Researcher: The target is a STAS/SEC14 domain-containing protein from Colwellia: MESHGNYKIELVRNVVHIYPSGGFNEQGVQQLNEEIVKIAPLKIAWALLAHPQDSAGLTPEAVDEIVKFFNYISTLNCVAVGIEVSSTWQGILEKSIVGNVNIPVYINNDLSSFEHLIMQKLDRAK

The starting binder is a nanobody: QVQLVESGGGLVQVGGSLRLSCVVSGSDISVYSVGWYRQAPGKRREMVADINPLDDIKYAGSVKGRFTISRDNAKKTSYLQMNNVKPEDTGVYYCRLTGVSSYWGQGTQVTVSS

The predicted pose of the binder on its target:
């Protein structure tokens, strides 16, 4: 089946930023995840910061892929993940991720609540 | 679409050597961990060796010192060099790409004979 899902991606210093929008199927999540690994500075500490749009939908299979992916990039020098989401998505993502990922995953609608923690993780891993 | 094709299997005598190859198409192999797994009749599929994008390598204890995993990203190929093979090494060998989704080859049979 064709991949489904829209996103923008950029690297700012050692932080990969993604801006997903719309619905994602499993193939769409896979395509995004492959692009993240291609752009990330894998040989040094880096972090992932996601900014999904509120109305974006995820299938259960796509959520499972996200958890697998976070654990995968933890073996490739990713030291933290941040997810800036509305309260609509926060509970769903927390239930799927908490206890299942072996690096910090900060989930909040207010970037200022965790951005400094990500930067601190990056600095300590130097 | 991602495809993996194993080759190099066959009959090998105890103590002999065999080199398996896994050619990957439809993907950038450098993004994934590449693993070799094996399955003997009546047993679960088990990890044999794994190499990640940073070239960190892991081996199953039963093959450590005898098997060597490598990859050539330009040729989109992973190799498993099997030395000093034992009867317990008999099985179907699969290569696997991990990371986002699990991609498997169809497998290649290795049979160790006395």
């Amino acid at each position: 089946m064709e991949s489904h899902g829209n996103y923008k991606i950029e690297l700012v210093r050692n932080v990969v930023h993604i801006y997903p929008s719309g619905g994602f199927n499993e193939q769409g999540v896979q395509q995004l995840n492959e692009e993240i690994v291609k752009i990330a500075p894998l040989k040094i500490a880096w972090a992932l910061l996601a900014h999904p749009q509120d109305s974006a939908g995820l299938t259960p299979e796509a959520v499972d892929e996200i958890v697998k992916f976070f654990n995968y990039i933890s073996t490739l020098n990713c030291v933290a993940v941040g997810i800036e989401v509305s309260s609509t998505w926060q509970g769903i993502l927390e239930k799927s991720i908490v206890g299942n990922v072996n690096i910090p995953v900060y989930i909040n609608n207010d970037l200022s609540s965790f951005e400094h923690l990500i930067m601190q993780k990056l600095d300590r891993a130097k | 679409q991602v495809q993996l094709v194993e080759s190099g299997g066959g009959l090998v005598q105890v103590g002999g050597s065999l080199r398996l190859s896994c050619v990957v198409s439809g993907s950038d192999i450098s993004v994934y961990s590449v693993g070799w797994y094996r399955q003997a009749p009546g047993k679960r599929r088990e990890m044999v060796a794994d190499i990640n994008p940073l070239d960190d390598i892991k081996y199953a204890g039963s093959v450590k010192g005898r098997f060597t995993i490598s990859r050539d990203n330009a040729k989109k190929t992973s190799y498993l060099q099997m030395n000093n093979v034992k009867p317990e090494d008999t099985g179907v060998y699969y290569c696997r790409l991990t990371g986002v989704s699990s991609y498997w080859g169809q497998g290649t049979q290795v049979t160790v004979s006395s």

Where do they meet?

Modeller: On a mostly helical surface. Numbering each chain sequentially, binder Val31 rests against target Glu34, Val37 and Lys38, binder Pro53 and Leu54 cover target Leu76, and binder Val100 meets target Asn33 and Phe69. Hydrogen bonds link the binder to target Gln30, Glu34 and Tyr72. Nothing here is measured in a lab: the structures and every outcome are computed predictions. Each step modifies the baseline, the best design so far.

Researcher: Is binding to the target preserved in the D28A variant?

Modeller: Yes, essentially preserved in the prediction, so the baseline stays. In CDR1, binder Asp28 lies against target Lys38, which alanine only grazes. Among other shifts, binder Asp55 gains a salt bridge to target Lys43, while binder Ser33 loses its backbone hydrogen bond to target Tyr72. Gains and losses may cancel.

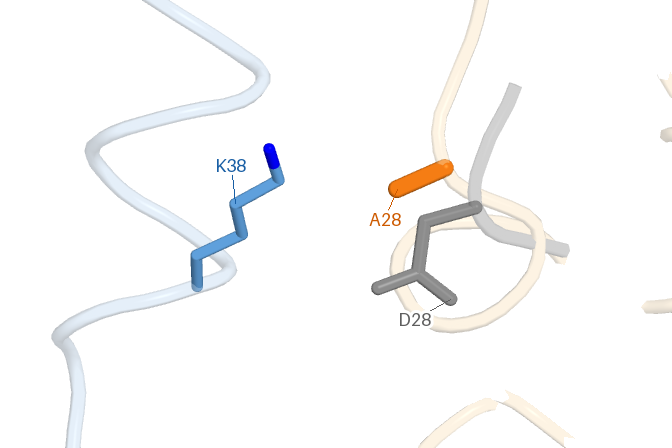
D28A beside target Lys38, with the old side chain gray, the new one orange and the target blue. These views use one predicted model apiece and draw its polar contacts as dashes; the text counts only contacts that most of the models share.

Researcher: With S101P, does the binder become less sticky toward the target?

Modeller: No, it is predicted to become stickier. Serine at this CDR3 position only brushes target Glu65, whereas proline settles against target Gln30. Its ring may also steady the loop. S101P enters the baseline.

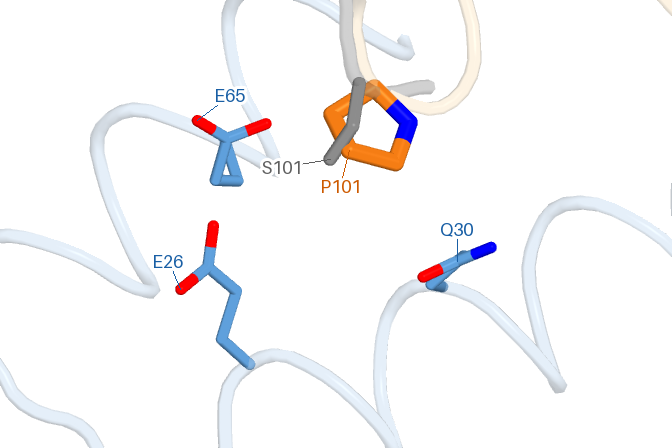
S101P with target Glu26, Gln30 and Glu65.

Researcher: Consider S102D. Does it raise, lower or preserve binding?

Modeller: It preserves predicted binding and is not adopted. Neither side chain at this CDR3 position keeps in contact with the target, so the added charge probably has little to act on.

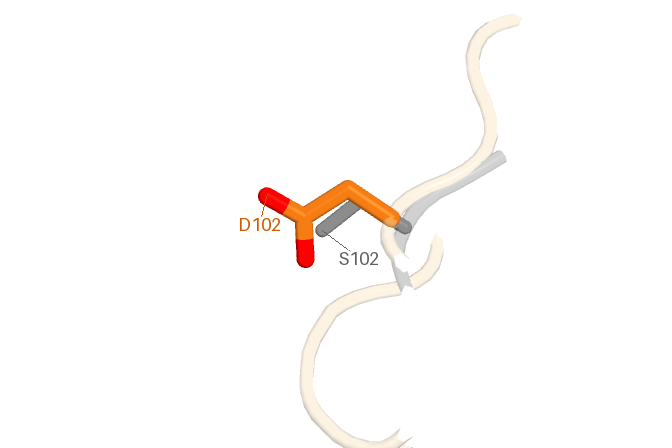
S102D, with no target residue near enough to draw.

Researcher: Is D28S favourable or unfavourable for binding?

Modeller: Unfavourable, as modelled. In this baseline, binder Asp28 forms a salt bridge with target Lys38, which neutral serine hardly reaches. Losing the charge pair may matter. Alanine is tolerated in the starting design, but there the bridge is absent to begin with.

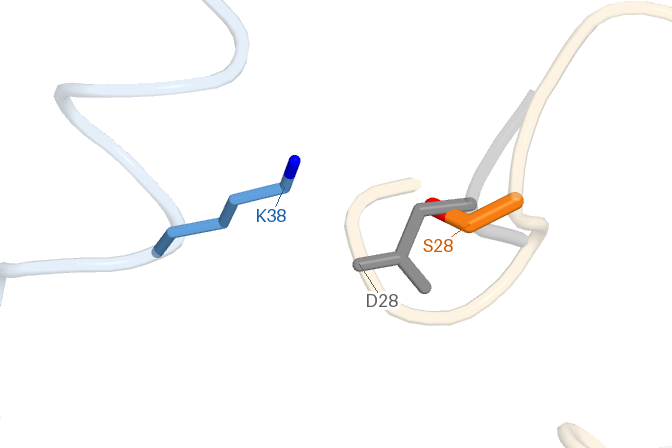
D28S with target Lys38.

Researcher: Is binding preserved with S27L?

Modeller: No, predicted binding is reduced. This CDR1 serine only skims target Glu34, and leucine finds no lasting partner. Binder Pro53 also loses contact with target Tyr72, so the cost may be indirect.

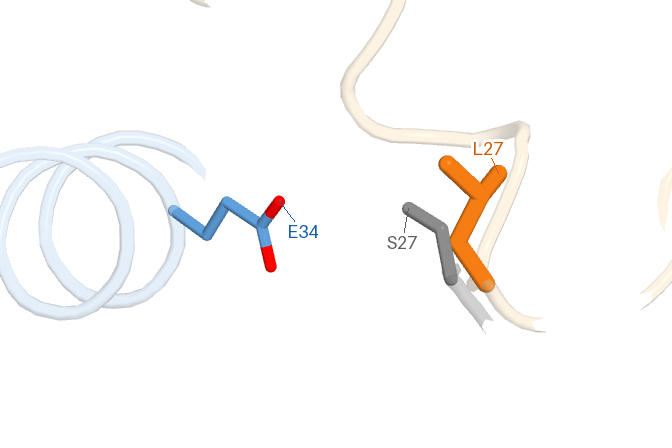
S27L with target Glu34.

Researcher: Does V100I make the binder less sticky?

Modeller: No, stickier in the prediction. In CDR3, valine touches target Asn33, Phe69 and Tyr72. Isoleucine keeps these and also reaches target Gln30 and Glu34. Its extra carbon seems to fill spare room while retaining a branched, hydrophobic shape. V100I joins S101P in the baseline.

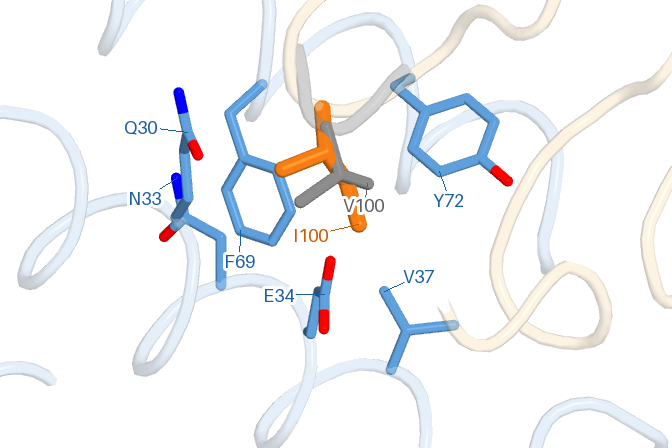
V100I with target Gln30, Asn33, Glu34, Val37, Phe69 and Tyr72.

Researcher: Does Y32F raise, lower or preserve binding?

Modeller: It lowers computed binding. The CDR1 ring still leans on target Glu34, but without a hydroxyl it cannot hydrogen-bond to that residue. This suggests the polar tip contributes beyond the ring's packing.

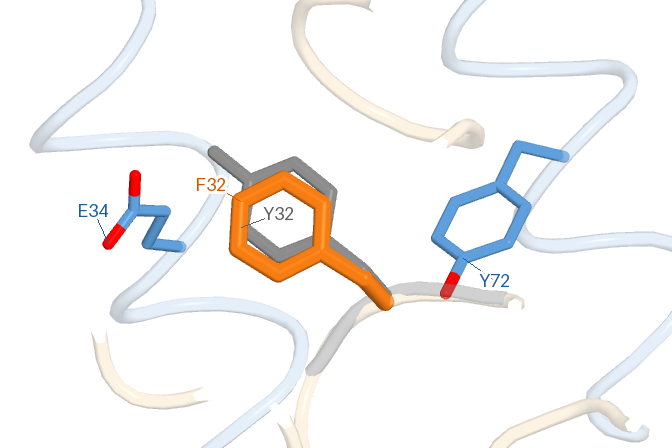
Y32F with target Glu34 and Tyr72.

Researcher: State whether P101S is favourable or unfavourable.

Modeller: Favourable for predicted binding. The restored CDR3 serine trades proline's packing against target Gln30 for a hydrogen bond, and binder Tyr32 gains a hydrogen bond to the same glutamine. Proline is preferred beside binder Val100 and serine beside Ile100, so the neighbour may decide how this position meets the target. The baseline now carries V100I alone.

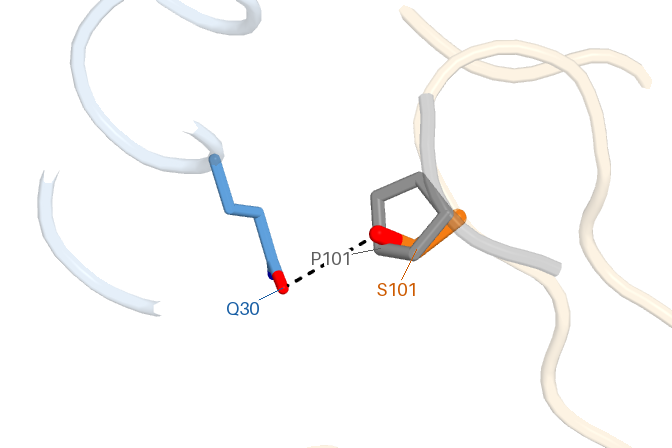
P101S with target Gln30.

Researcher: Is binding preserved in the V31K variant?

Modeller: No, it is predicted to fall sharply. In CDR1, valine nestles against target Glu34, Val37 and Lys38, with its backbone hydrogen-bonded to target Tyr72. The lysine variant cannot be placed reliably, so its contacts are unknown. A long, charged chain plausibly fits poorly in a spot suited to valine.

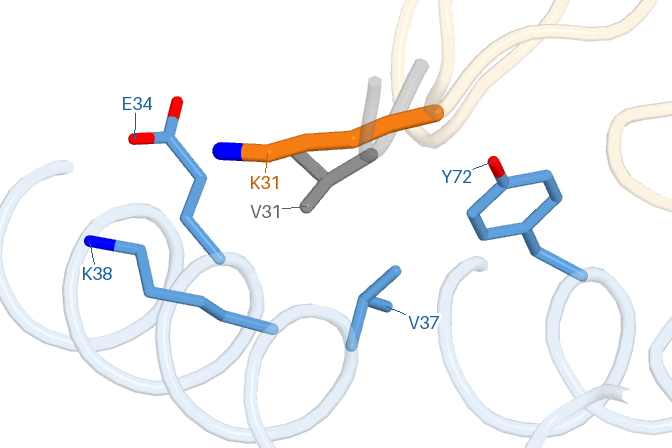
V31K with target Glu34, Val37, Lys38 and Tyr72.

Researcher: With D56N, does the binder become less sticky?

Modeller: No, it is expected to be about equally sticky, and the baseline stands. This CDR2 aspartate has only glancing contact with target Thr75, and asparagine has no consistent partner, so the charge seems dispensable.

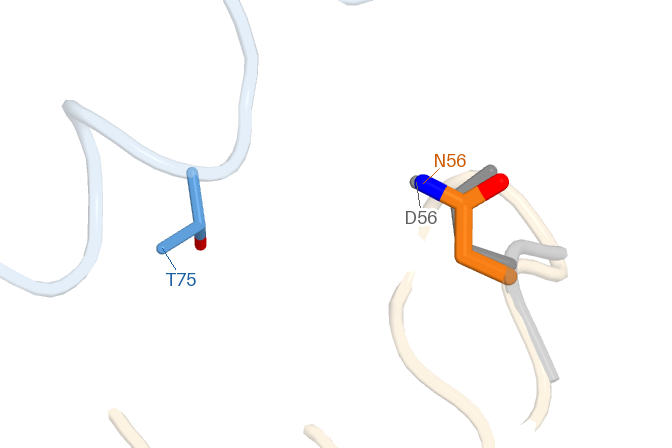
D56N with target Thr75.

Researcher: Consider L54F. Does binding rise, fall or hold?

Modeller: Modelled binding falls a long way. Leucine in CDR2 fits against target Leu42, Lys43 and Leu76, and phenylalanine loses the lysine. Binder Asn52 and Pro53 also part from target Leu76 and Tyr72 respectively, and binder Ser101 loses its bond to target Gln30. The broad, rigid ring may push the binder out of position.

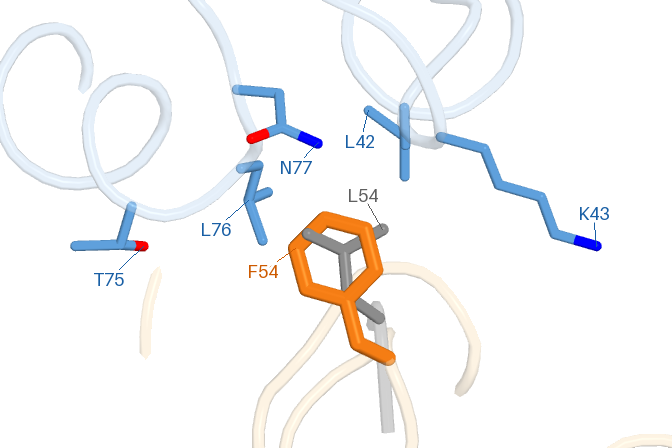
L54F with target Leu42, Lys43, Thr75, Leu76 and Asn77.

Researcher: Is S33E favourable or unfavourable?

Modeller: Neither; it looks neutral in the prediction and is not carried forward. Both residues at this CDR1 position hydrogen-bond to target Tyr72 through the backbone, which probably explains why the side chain can differ.

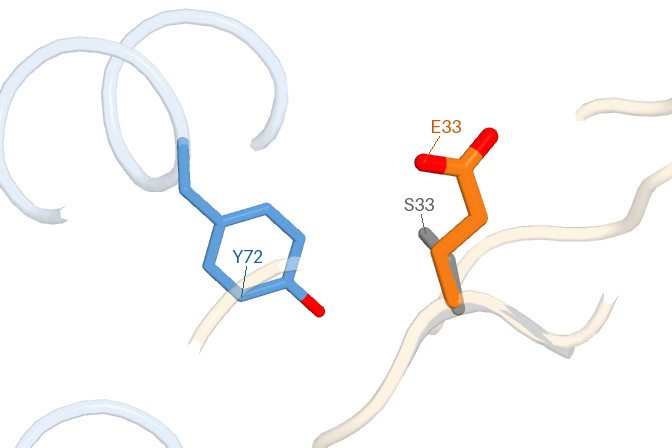
S33E with target Tyr72.

Researcher: Is binding preserved with I100K?

Modeller: No, predicted binding is greatly reduced. Lysine in CDR3 forms salt bridges with target Glu26 and Glu65 but gives up isoleucine's packing against target Asn33, Glu34, Phe69 and Tyr72. Contacts rearrange elsewhere too, with binder Tyr32 and Ser101 losing their bonds to target Gln30. The new charge pairs apparently cannot repay the lost fit.

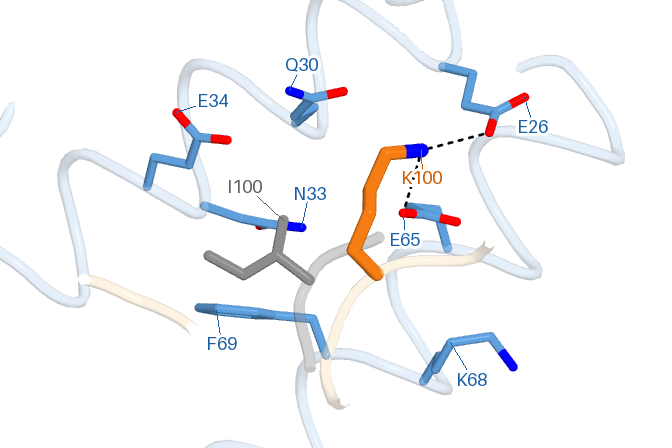
I100K with target Glu26, Gln30, Asn33, Glu34, Glu65, Lys68 and Phe69.

Researcher: Does I100F leave the binder less sticky?

Modeller: Yes, less sticky as computed. Phenylalanine touches the same target residues as isoleucine, and binder Ser27 gains a hydrogen bond to target Glu34. However, binder Tyr32 loses its bond to target Gln30, and binder Asn52 and Pro53 lose packing. Making room for the ring may disturb the other loops.

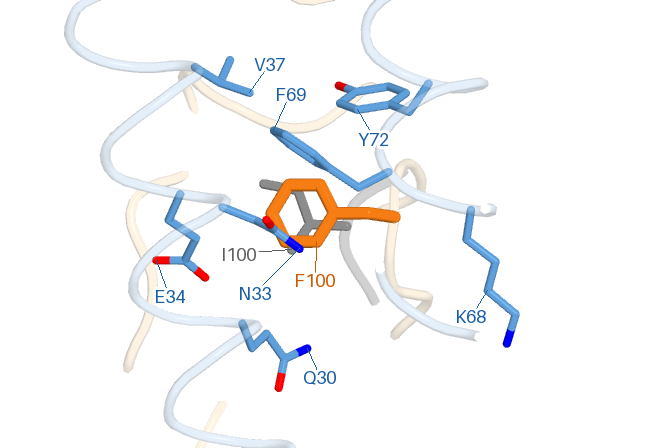
I100F with target Gln30, Asn33, Glu34, Val37, Lys68, Phe69 and Tyr72.

Researcher: Consider Y32G. Does it raise, lower or preserve binding?

Modeller: It lowers predicted binding severely. Tyrosine in CDR1 hydrogen-bonds to target Gln30 and Glu34 and lies against the latter, while glycine merely grazes target Tyr72. The backbone bond from binder Ser33 to target Tyr72 also goes, along with some CDR2 packing. Given the milder loss with Y32F, both ring and hydroxyl seem to count, and glycine may loosen the loop as well.

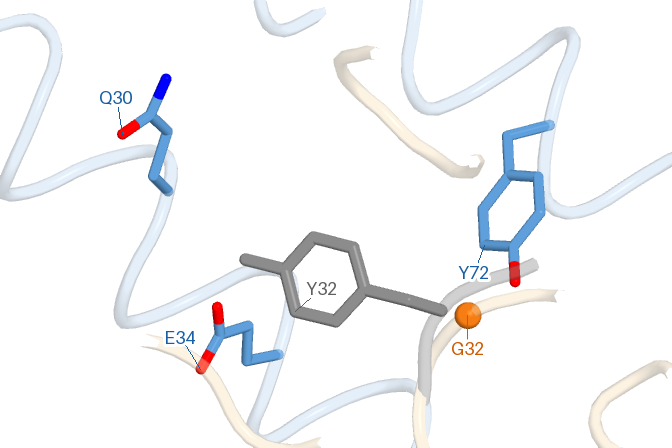
Y32G with target Gln30, Glu34 and Tyr72.

Researcher: State whether V31W is favourable or unfavourable.

Modeller: Strongly unfavourable in the prediction. Valine's fit against target Glu34, Val37 and Lys38 gives way to a complex too uncertain to read. Tryptophan is hydrophobic yet fares badly as lysine does, which suggests limited room at this CDR1 position.

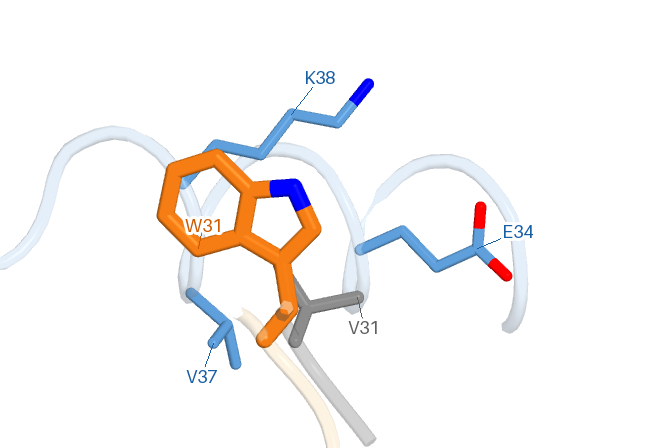
V31W with target Glu34, Val37 and Lys38.

Researcher: Is binding preserved in the N52L variant?

Modeller: No, it is predicted to be much weaker. Asparagine in CDR2 rests on target Leu76, and the variant has no dependable placement. Leucine might seem a natural partner for another leucine, and the contacts do not explain this result.

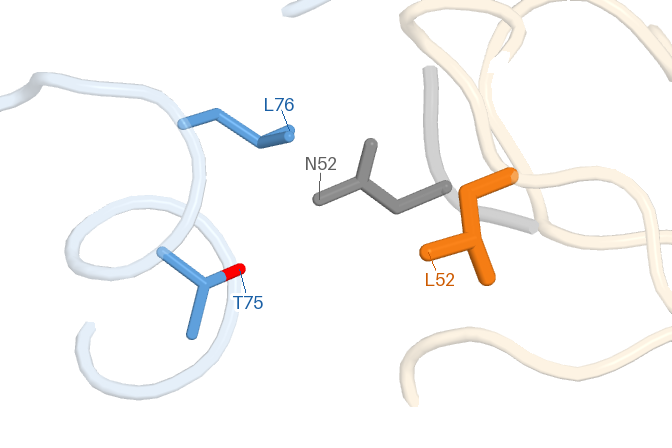
N52L with target Thr75 and Leu76.

Researcher: Which design is best overall?

Modeller: The one carrying only V100I: QVQLVESGGGLVQVGGSLRLSCVVSGSDISVYSVGWYRQAPGKRREMVADINPLDDIKYAGSVKGRFTISRDNAKKTSYLQMNNVKPEDTGVYYCRLTGISSYWGQGTQVTVSS

Its predicted binding is far better than the starting design's, and its interface is modelled with confidence. Because binder position 101 is back to serine, the gain belongs to that single change.

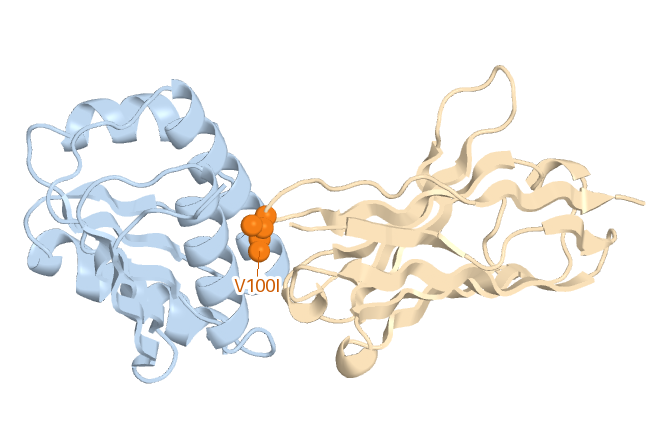
The whole final complex, with the target pale blue, the binder pale orange and the V100I side chain as orange spheres.

Researcher: What does this target want from a binder?

Modeller: The predictions favour closely fitted aliphatic side chains: binder Ile100 against target Phe69, Tyr72 and the helix bearing Asn33; binder Val31 against target Glu34, Val37 and Lys38; and binder Leu54 against target Leu42, Lys43 and Leu76, with binder Asn52 and Pro53 alongside.

Around these, they favour specific polar partners: binder Tyr32 for target Gln30 and Glu34, binder Ser101 for target Gln30 once isoleucine is its neighbour, and binder Asp28 for target Lys38. Binder positions 33, 56 and 102 tolerate the changes tried, without gain.

In the binder, they argue against aromatic bulk at 31, 54 or 100, lysine at 31 or 100, leucine at 27 or 52, and trimming Tyr32. Enlarging a side chain looks useful here when it adds packing and leaves the surrounding contacts intact.